Biochemist: The target is a DUF4296 domain-containing protein from Flavobacterium, possibly just one domain: MKTGLALLSFLFLLTSCKDTGISKPKNLIEEDKMVDIIYDLALLEGIKVHNPANLQNVNSNEFVCKKYKIDSLQFVKSTQFYASDISNYKKMYEEVGKRIEKNKSYLDSIESKANKK

The starting binder is a nanobody: QVQLQESGGGLVQAGGSLRLSCAASGNTLGIIFTGWYRQAPGKEREFVAGIFLGLTLYADSVKGRFTISRDNAKNTVYLQMNSLKPEDTAVYYCAATLLSRLTNYWGQGTQVTVSS

Backbone model:
């Protein structure tokens, strides 16, 4: 009886959290496109950090909205939705990191071959 | 290694126009940003316009007057400068940023002088 009551309390808490979750927006940005957006933002931040004279006045939201032809509210709501699933959101960021490392390794390989002439 | 070559600078009267070119050569595959900076005497070098991953970007001081564009076939970026003001007088530098190091390669610069 005590264990059954504790389980019901736990299930009630789960349903309450579920009821307050972020709903899927009607114009949700597709996950693959969202990964592309995060990748571009990571590069933008990298340039801003390593070259402070470069792109210091660039607004990240304006950049994304112009390049991908999306509106600001759509981007905010899509971000909130994906971030509400912490496990999947972490996987999306890991994919971005892999793309950055893969592209840098490829470019280093090309430079190494050019220098061996 | 990337080499950048600017051209198109010169002397022009206020209200006039110039078109600058920046031709990139060498290992251009890693370029993620190409843009224009300028430096007037006694001032710090400042951002003017750029192309980052296909999106054009402008400093507030040049919005509506300057247009940046790219000819992919020639690996060349252009800066069309209209309605020029004496305040636009500067050495204009082309810059490119590579993914591999996030450092800038710089051109030698081209002088733009706007007389009143």
């Amino acid at each position: 009886m005590k264990t059954g009551l504790a389980l019901l309390s736990f299930l009630f808490l789960l349903t309450s959290c579920k009821d307050t979750g972020i709903s899927k927006p009607k114009n949700l940005i597709e996950e693959d496109k969202m990964v592309d957006i995060i990748y571009d933002l990571a590069l933008l931040e990298g340039i801003k950090v390593h070259n402070p004279a470069n792109l210091q006045n660039v607004n990240s939201n304006e950049f994304v909205c112009k390049k991908y032809k999306i509106d600001s509210l759509q981007f905010v709501k899509s971000t909130q939705f994906y971030a509400s699933d912490i496990s999947n959101y972490k996987k999306m960021y890991e994919e971005v990191g892999k793309r950055i490392e893969k592209n840098k390794s490829y470019l280093d390989s090309i430079e190494s071959k050019a220098n061996k002439k | 290694q990337v080499q950048l070559q600017e051209s198109g600078g010169g002397l022009v009267q206020a209200g006039g126009s110039l078109r600058l070119s920046c031709a990139a050569s060498g290992n251009t595959l890693g370029i993620i940003f190409t843009g224009w900076y300028r430096q007037a005497p006694g001032k710090e070098r400042e951002f003017v316009a750029g192309i980052f991953l296909g999106l054009t970007l402008y400093a507030d001081s040049v919005k509506g007057r300057f247009t940046i564009s790219r000819d992919n076939a020639k690996n060349t970026v252009y800066l069309q400068m209209n309605s020029l003001k004496p305040e636009d007088t500067a050495v204009y530098y082309c810059a490119a940023t590579l993914l591999s190091r996030l450092t800038n390669y710089w051109g030698q610069g081209t002088q733009v002088t706007v007389s009143s």

Where does it sit?

Structural biologist: On a helical target surface, where hydrophobic L43, L44, I47 and F63 are joined by loop residues L55 and V58 and a helix bearing K104, L107, D108 and E111. Numbering is sequential along each chain, not an antibody scheme. All structures and effects are computed predictions, not measurements. Each trial mutates the best binder so far, the template.

Biochemist: Binder F52 contacts target L43, L44, I47, L55 and F63; binder L102 contacts target G46, H50 and N51. Which way does binding move with F52E and L102T?

Structural biologist: Downward, by prediction, with no reliable pose. Burying a carboxylate among hydrophobic residues is probably costly, though either mutation could be responsible.

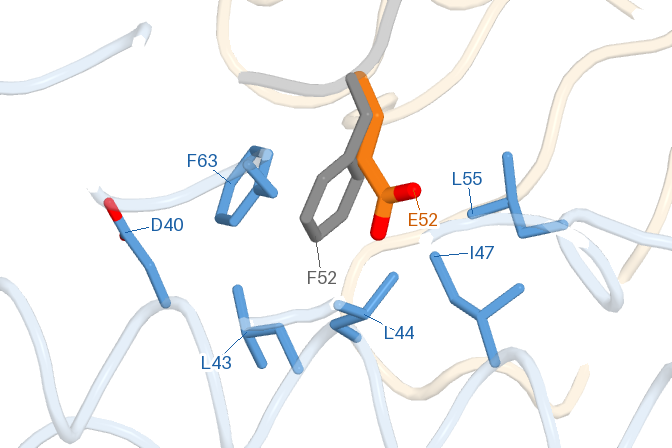
F52E overlaid on the earlier pose near target L43, I47 and F63, with the old side chain gray, the new orange and target residues blue. These views use one predicted model apiece and draw its polar contacts as dashes; a bond that most other predictions lack is treated as absent in the text.

Biochemist: Binder L55 lies against target F63, K66 and K67. Does L55G with L102V help, hurt or neither?

Structural biologist: It hurts predicted binding, and placement becomes uncertain. Glycine may loosen its loop, or valine may reach target H50 poorly.

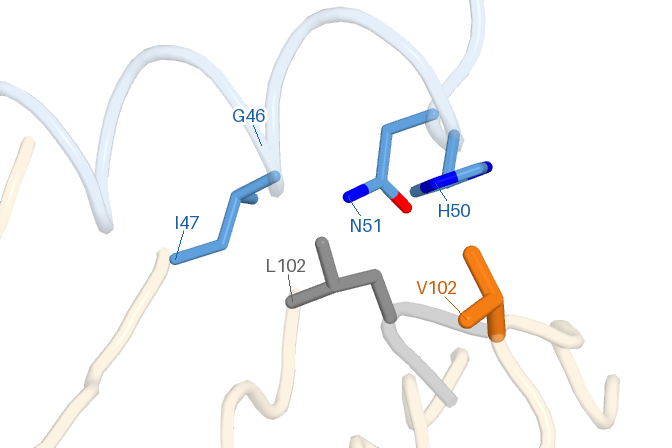
L102V near target G46, H50 and N51.

Biochemist: Does F52W alone, in that hydrophobic patch, undermine the template?

Structural biologist: Yes, modelled binding weakens. No convincing pose emerges; the larger ring may not fit.

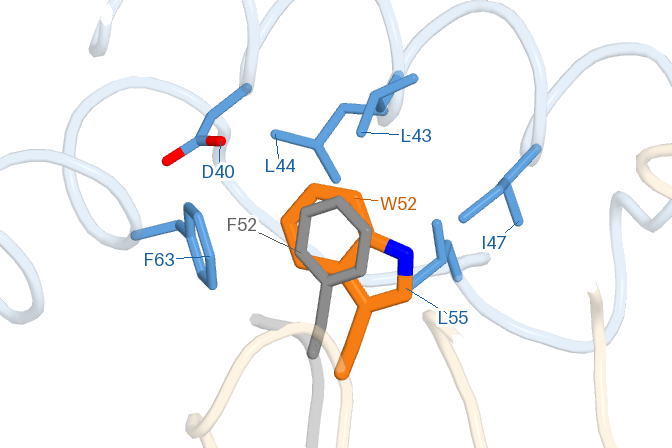
F52W near target L43, I47 and F63.

Biochemist: Binder L53 touches target D40 and L43, and its backbone hydrogen-bonds to target K67. Where does L53P take binding?

Structural biologist: Predicted binding stays about level, so the template stands. Proline keeps the hydrogen bond but loses the packing, perhaps offset by binder F33 meeting target I47.

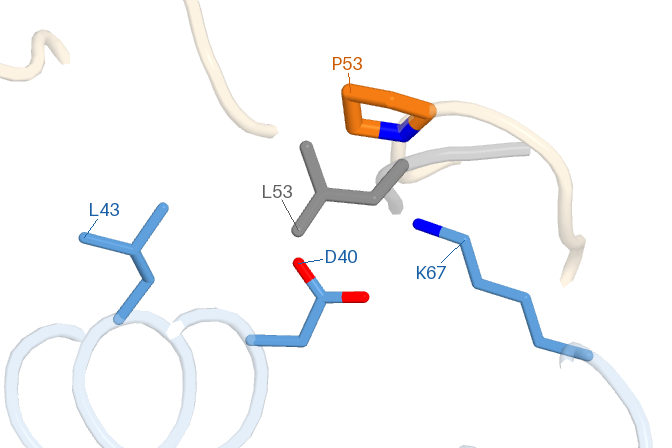
L53P near target D40, L43 and K67.

Biochemist: Binder F33 touches target L55, while binder L99 nestles among target L43, N103, K104 and L107. How do F33Q and L99Y rate?

Structural biologist: They are predicted to hurt, leaving no dependable pose. Lost hydrophobic contact or an awkward hydroxyl could explain it.

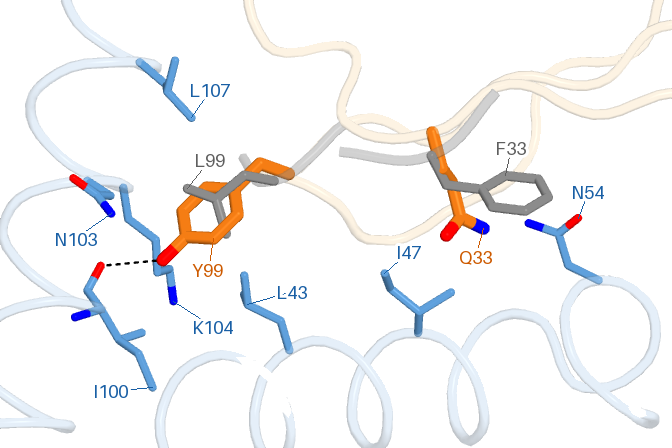
L99Y and F33Q near target L43, I47 and L107.

Biochemist: Binder N27 grazes target I110 and E111. Does N27L, with F52Y in the hydrophobic patch, undercut the template?

Structural biologist: Yes, expected binding falls. The pose is unresolved, but the patch may resist tyrosine's hydroxyl; N27L could also contribute.

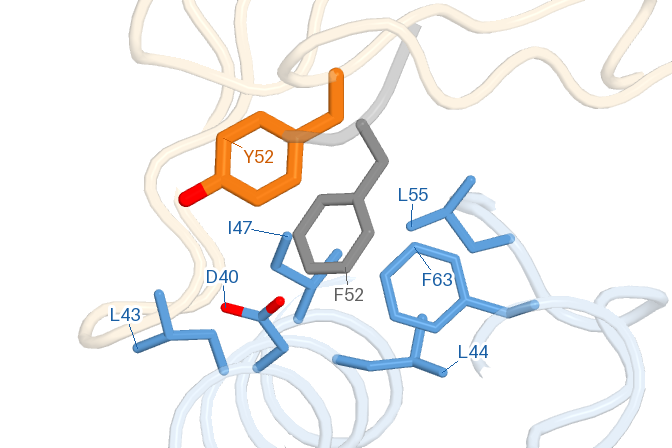
F52Y overlaid on the earlier pose near target L43, L44 and F63.

Biochemist: Binder I32 rests on target L43 and I47. Which direction for I32M plus the peripheral N27H?

Structural biologist: Predicted binding deteriorates. Without a trustworthy pose, contacts cannot say why.

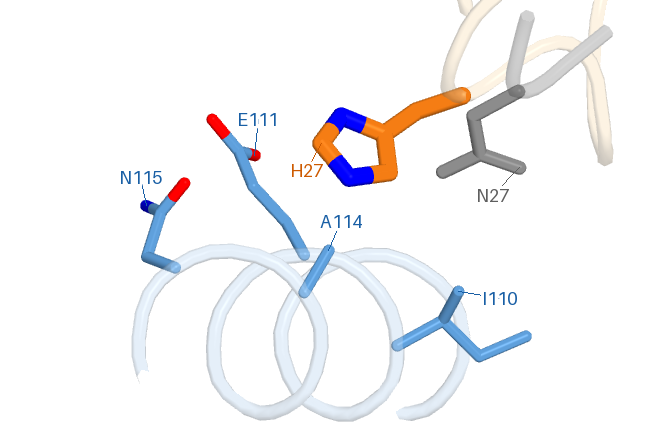
N27H near target I110 and E111.

Biochemist: Binder L102 meets target G46 and H50, with a backbone hydrogen bond to N51. How does L102F rate?

Structural biologist: It helps predicted binding and enters the template. Phenylalanine keeps those contacts and adds target L43 and I47, probably covering more hydrophobic surface.

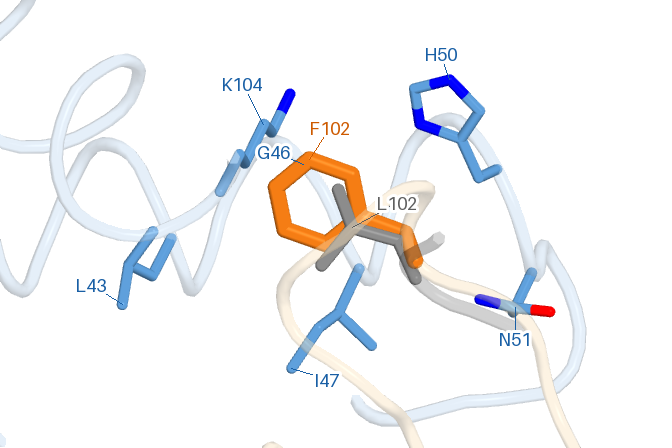
L102F near target L43, G46, I47 and H50.

Biochemist: Binder L29 brushes target L107 and I110; binder N104 touches target N51 and hydrogen-bonds to N54. Do L29A and N104D undermine the template?

Structural biologist: Yes, predicted binding drops sharply, with no credible pose. Aspartate's side chain cannot donate a hydrogen bond, which may matter, but alanine's effect is inseparable.

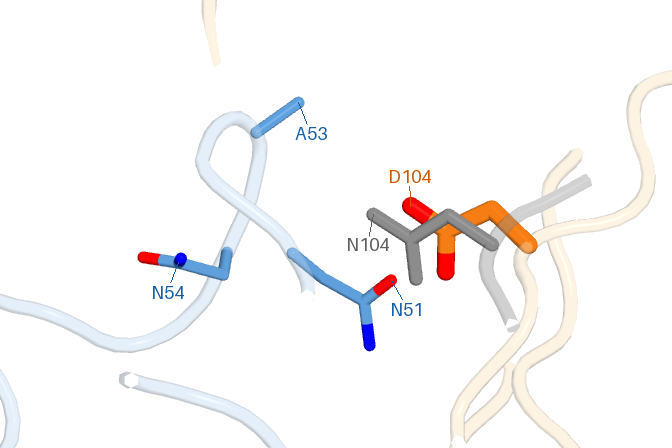
N104D near target N51, A53 and N54.

Biochemist: Which way does binding go with L55S, replacing the leucine against target F63, K66 and K67?

Structural biologist: Strongly upward in the prediction, making a new template. Serine retains target F63, while binder F33, F47 and L57 gain target I47, V58 and F63, respectively. Binder I32 and T97 lose some packing, and binder F102 its hydrogen bond. A small polar residue may suit the nearby lysines and let the binder resettle, without glycine's flexibility.

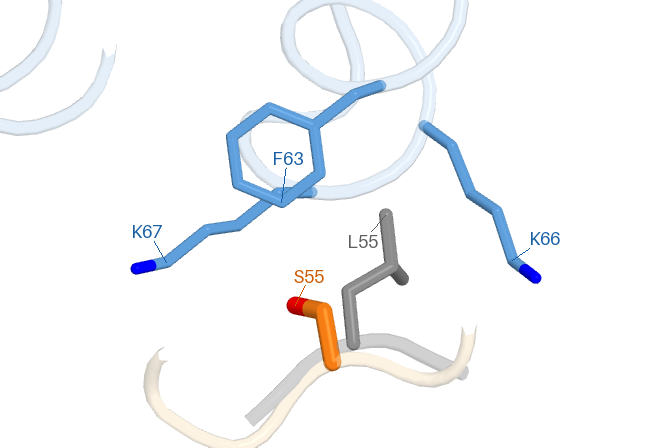
L55S near target F63, K66 and K67.

Biochemist: Binder T56 hydrogen-bonds to target K66; binder L98 has no consistent partner. Do T56P and L98K help or hurt?

Structural biologist: They help modelled binding, and both are kept. Proline only skims target F63, while lysine forms a salt bridge with target E111. Charge pairing or loop stiffening could contribute.

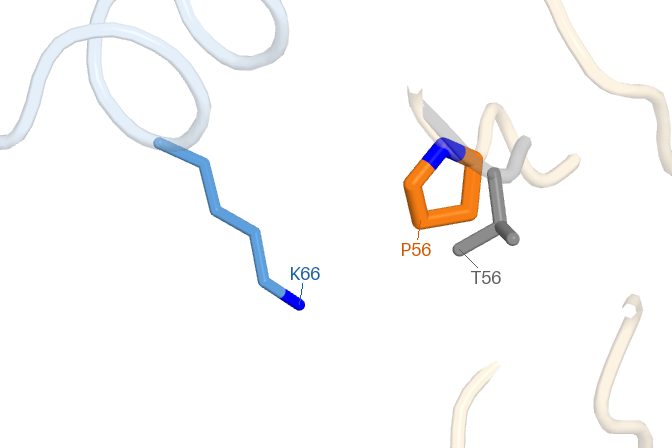
T56P near target K66.

Biochemist: Does L99N, replacing the leucine among target L43, N103, K104 and L107, weaken the template?

Structural biologist: Yes, predicted binding declines. Asparagine makes only glancing contacts, and gains elsewhere, including a salt bridge from binder R101 to target D108, apparently cannot replace leucine's packing.

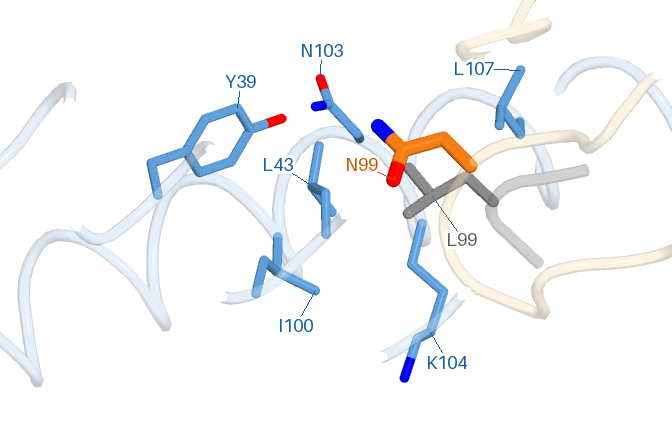
L99N near target Y39, L43, N103 and L107.

Biochemist: Binder F52 and F102 both contact target L43 and I47, among others. Where do F52L and F102S send binding?

Structural biologist: Steeply downward, by prediction. Leucine keeps only target L44 and F63, and serine only target H50. Uncovering that shared hydrophobic surface is the likely cost, though neither mutation is isolated.

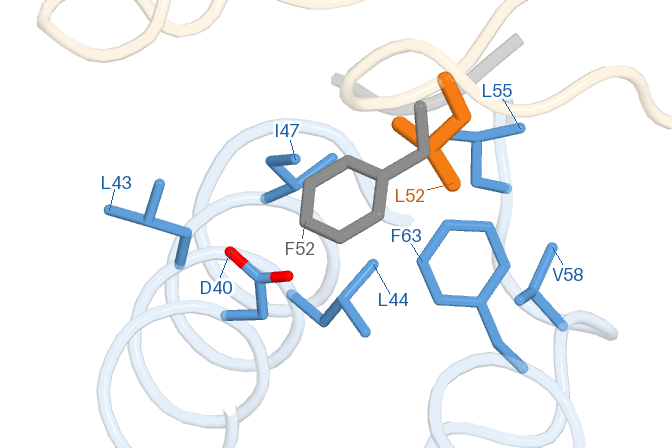
F52L near target L43, L44, I47 and F63.

Biochemist: How does L99F rate, at the leucine between target L43 and L107?

Structural biologist: About neutral for predicted binding, so leucine stays. The ring keeps its contacts and adds target I100, suggesting room for bulk without much reward.

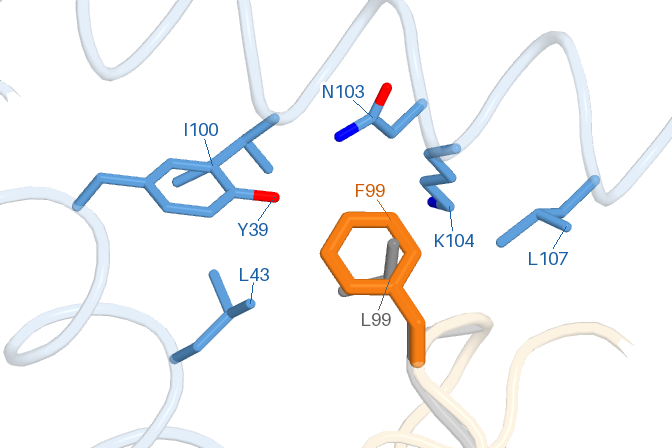
L99F near target L43, I100 and L107.

Biochemist: Binder F33 now rests on target I47, and binder S100 grazes target K104, L107 and D108. Do F33L and S100K undermine the template?

Structural biologist: No, they build on its predicted binding, and both carry forward. Leucine retains target I47. Lysine lies along target L107 and bridges to D108 and E111, while binder K98 loses its bridge. Binder D60 also gains a backbone hydrogen bond to target N57. The charge pairing plausibly helps, but credit belongs to the pair.

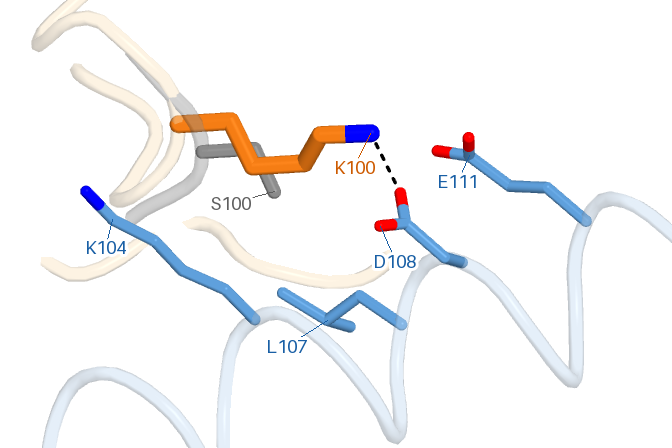
S100K near target L107, D108 and E111.

Biochemist: Binder R101 just reaches target H50. Does R101K shift binding either way?

Structural biologist: No appreciable change is predicted, so arginine stays. Lysine keeps the charge and the faint contact, which probably explains it.

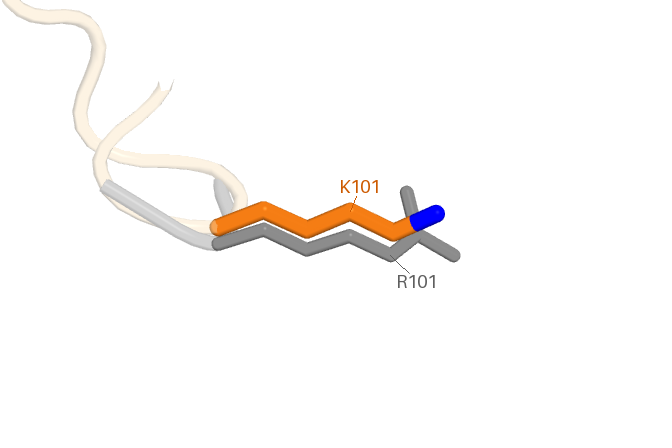
R101K, with no target residue close enough to draw.

Biochemist: And your rating for L53I, at the leucine against target D40 and L43?

Structural biologist: It hurts predicted binding badly. Isoleucine meets target N61 instead, and binder L99 loses target L43. Branching nearer the backbone may disturb the loop and shift the pose.

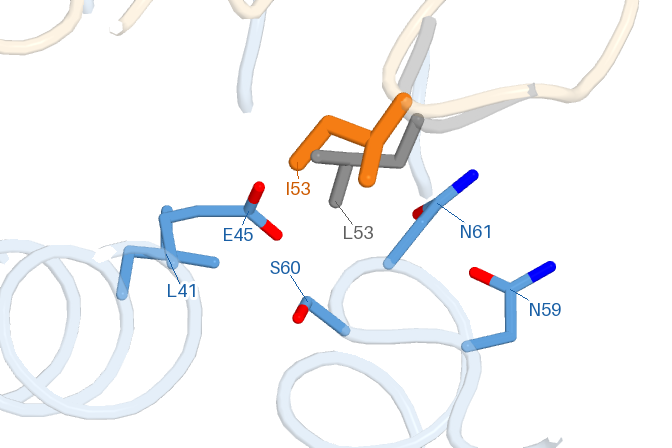
L53I near target E45, N59 and N61, with the old binder overlaid on the new pose.

Biochemist: Does L99D compromise what leucine achieves against target L43, N103, K104 and L107?

Structural biologist: Yes, computed binding worsens. Aspartate merely brushes target N103 and L107; like asparagine, it seems too polar here.

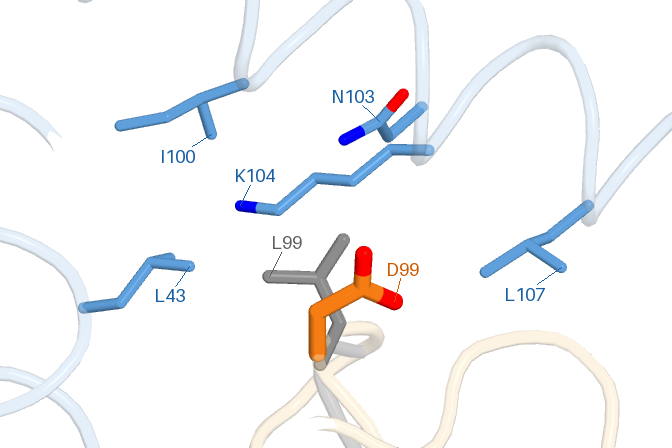
L99D near target L43, N103 and L107.

Biochemist: Which design comes out best?

Structural biologist: The one carrying F33L, L55S, T56P, L98K, S100K and L102F, predicted to bind far better than the start: QVQLQESGGGLVQAGGSLRLSCAASGNTLGIILTGWYRQAPGKEREFVAGIFLGSPLYADSVKGRFTISRDNAKNTVYLQMNSLKPEDTAVYYCAATKLKRFTNYWGQGTQVTVSS

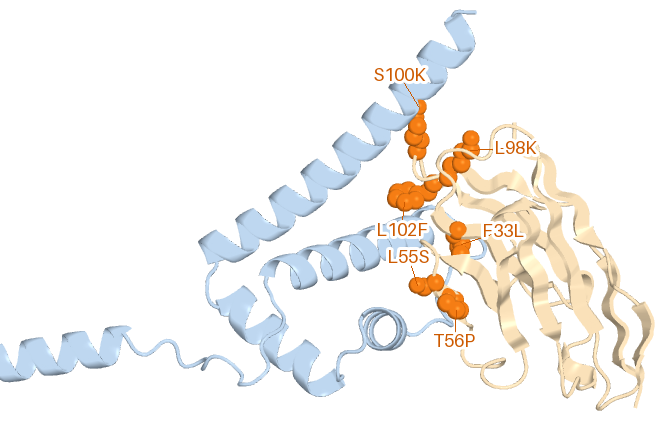
The final complex, target pale blue and binder pale orange, with side chains that differ from the start as orange spheres.

Biochemist: What does this target want from a binder?

Structural biologist: The predictions favor hydrophobic cover over target L43 and I47, supplied by binder F52 and F102 with I32, L33 and L53. Binder position 99 suits leucine or phenylalanine, while binder F47 and L57 cover target V58. Around that core, they favor small, polar serine at binder 55 and, on evidence from paired mutations, lysine facing target D108 and E111. They disfavor tryptophan at binder 52, isoleucine at 53, and asparagine or aspartate at 99. Other replacements at binder 52, smaller residues at 102, and L29A with N104D also warrant caution, though those appear only in pairs.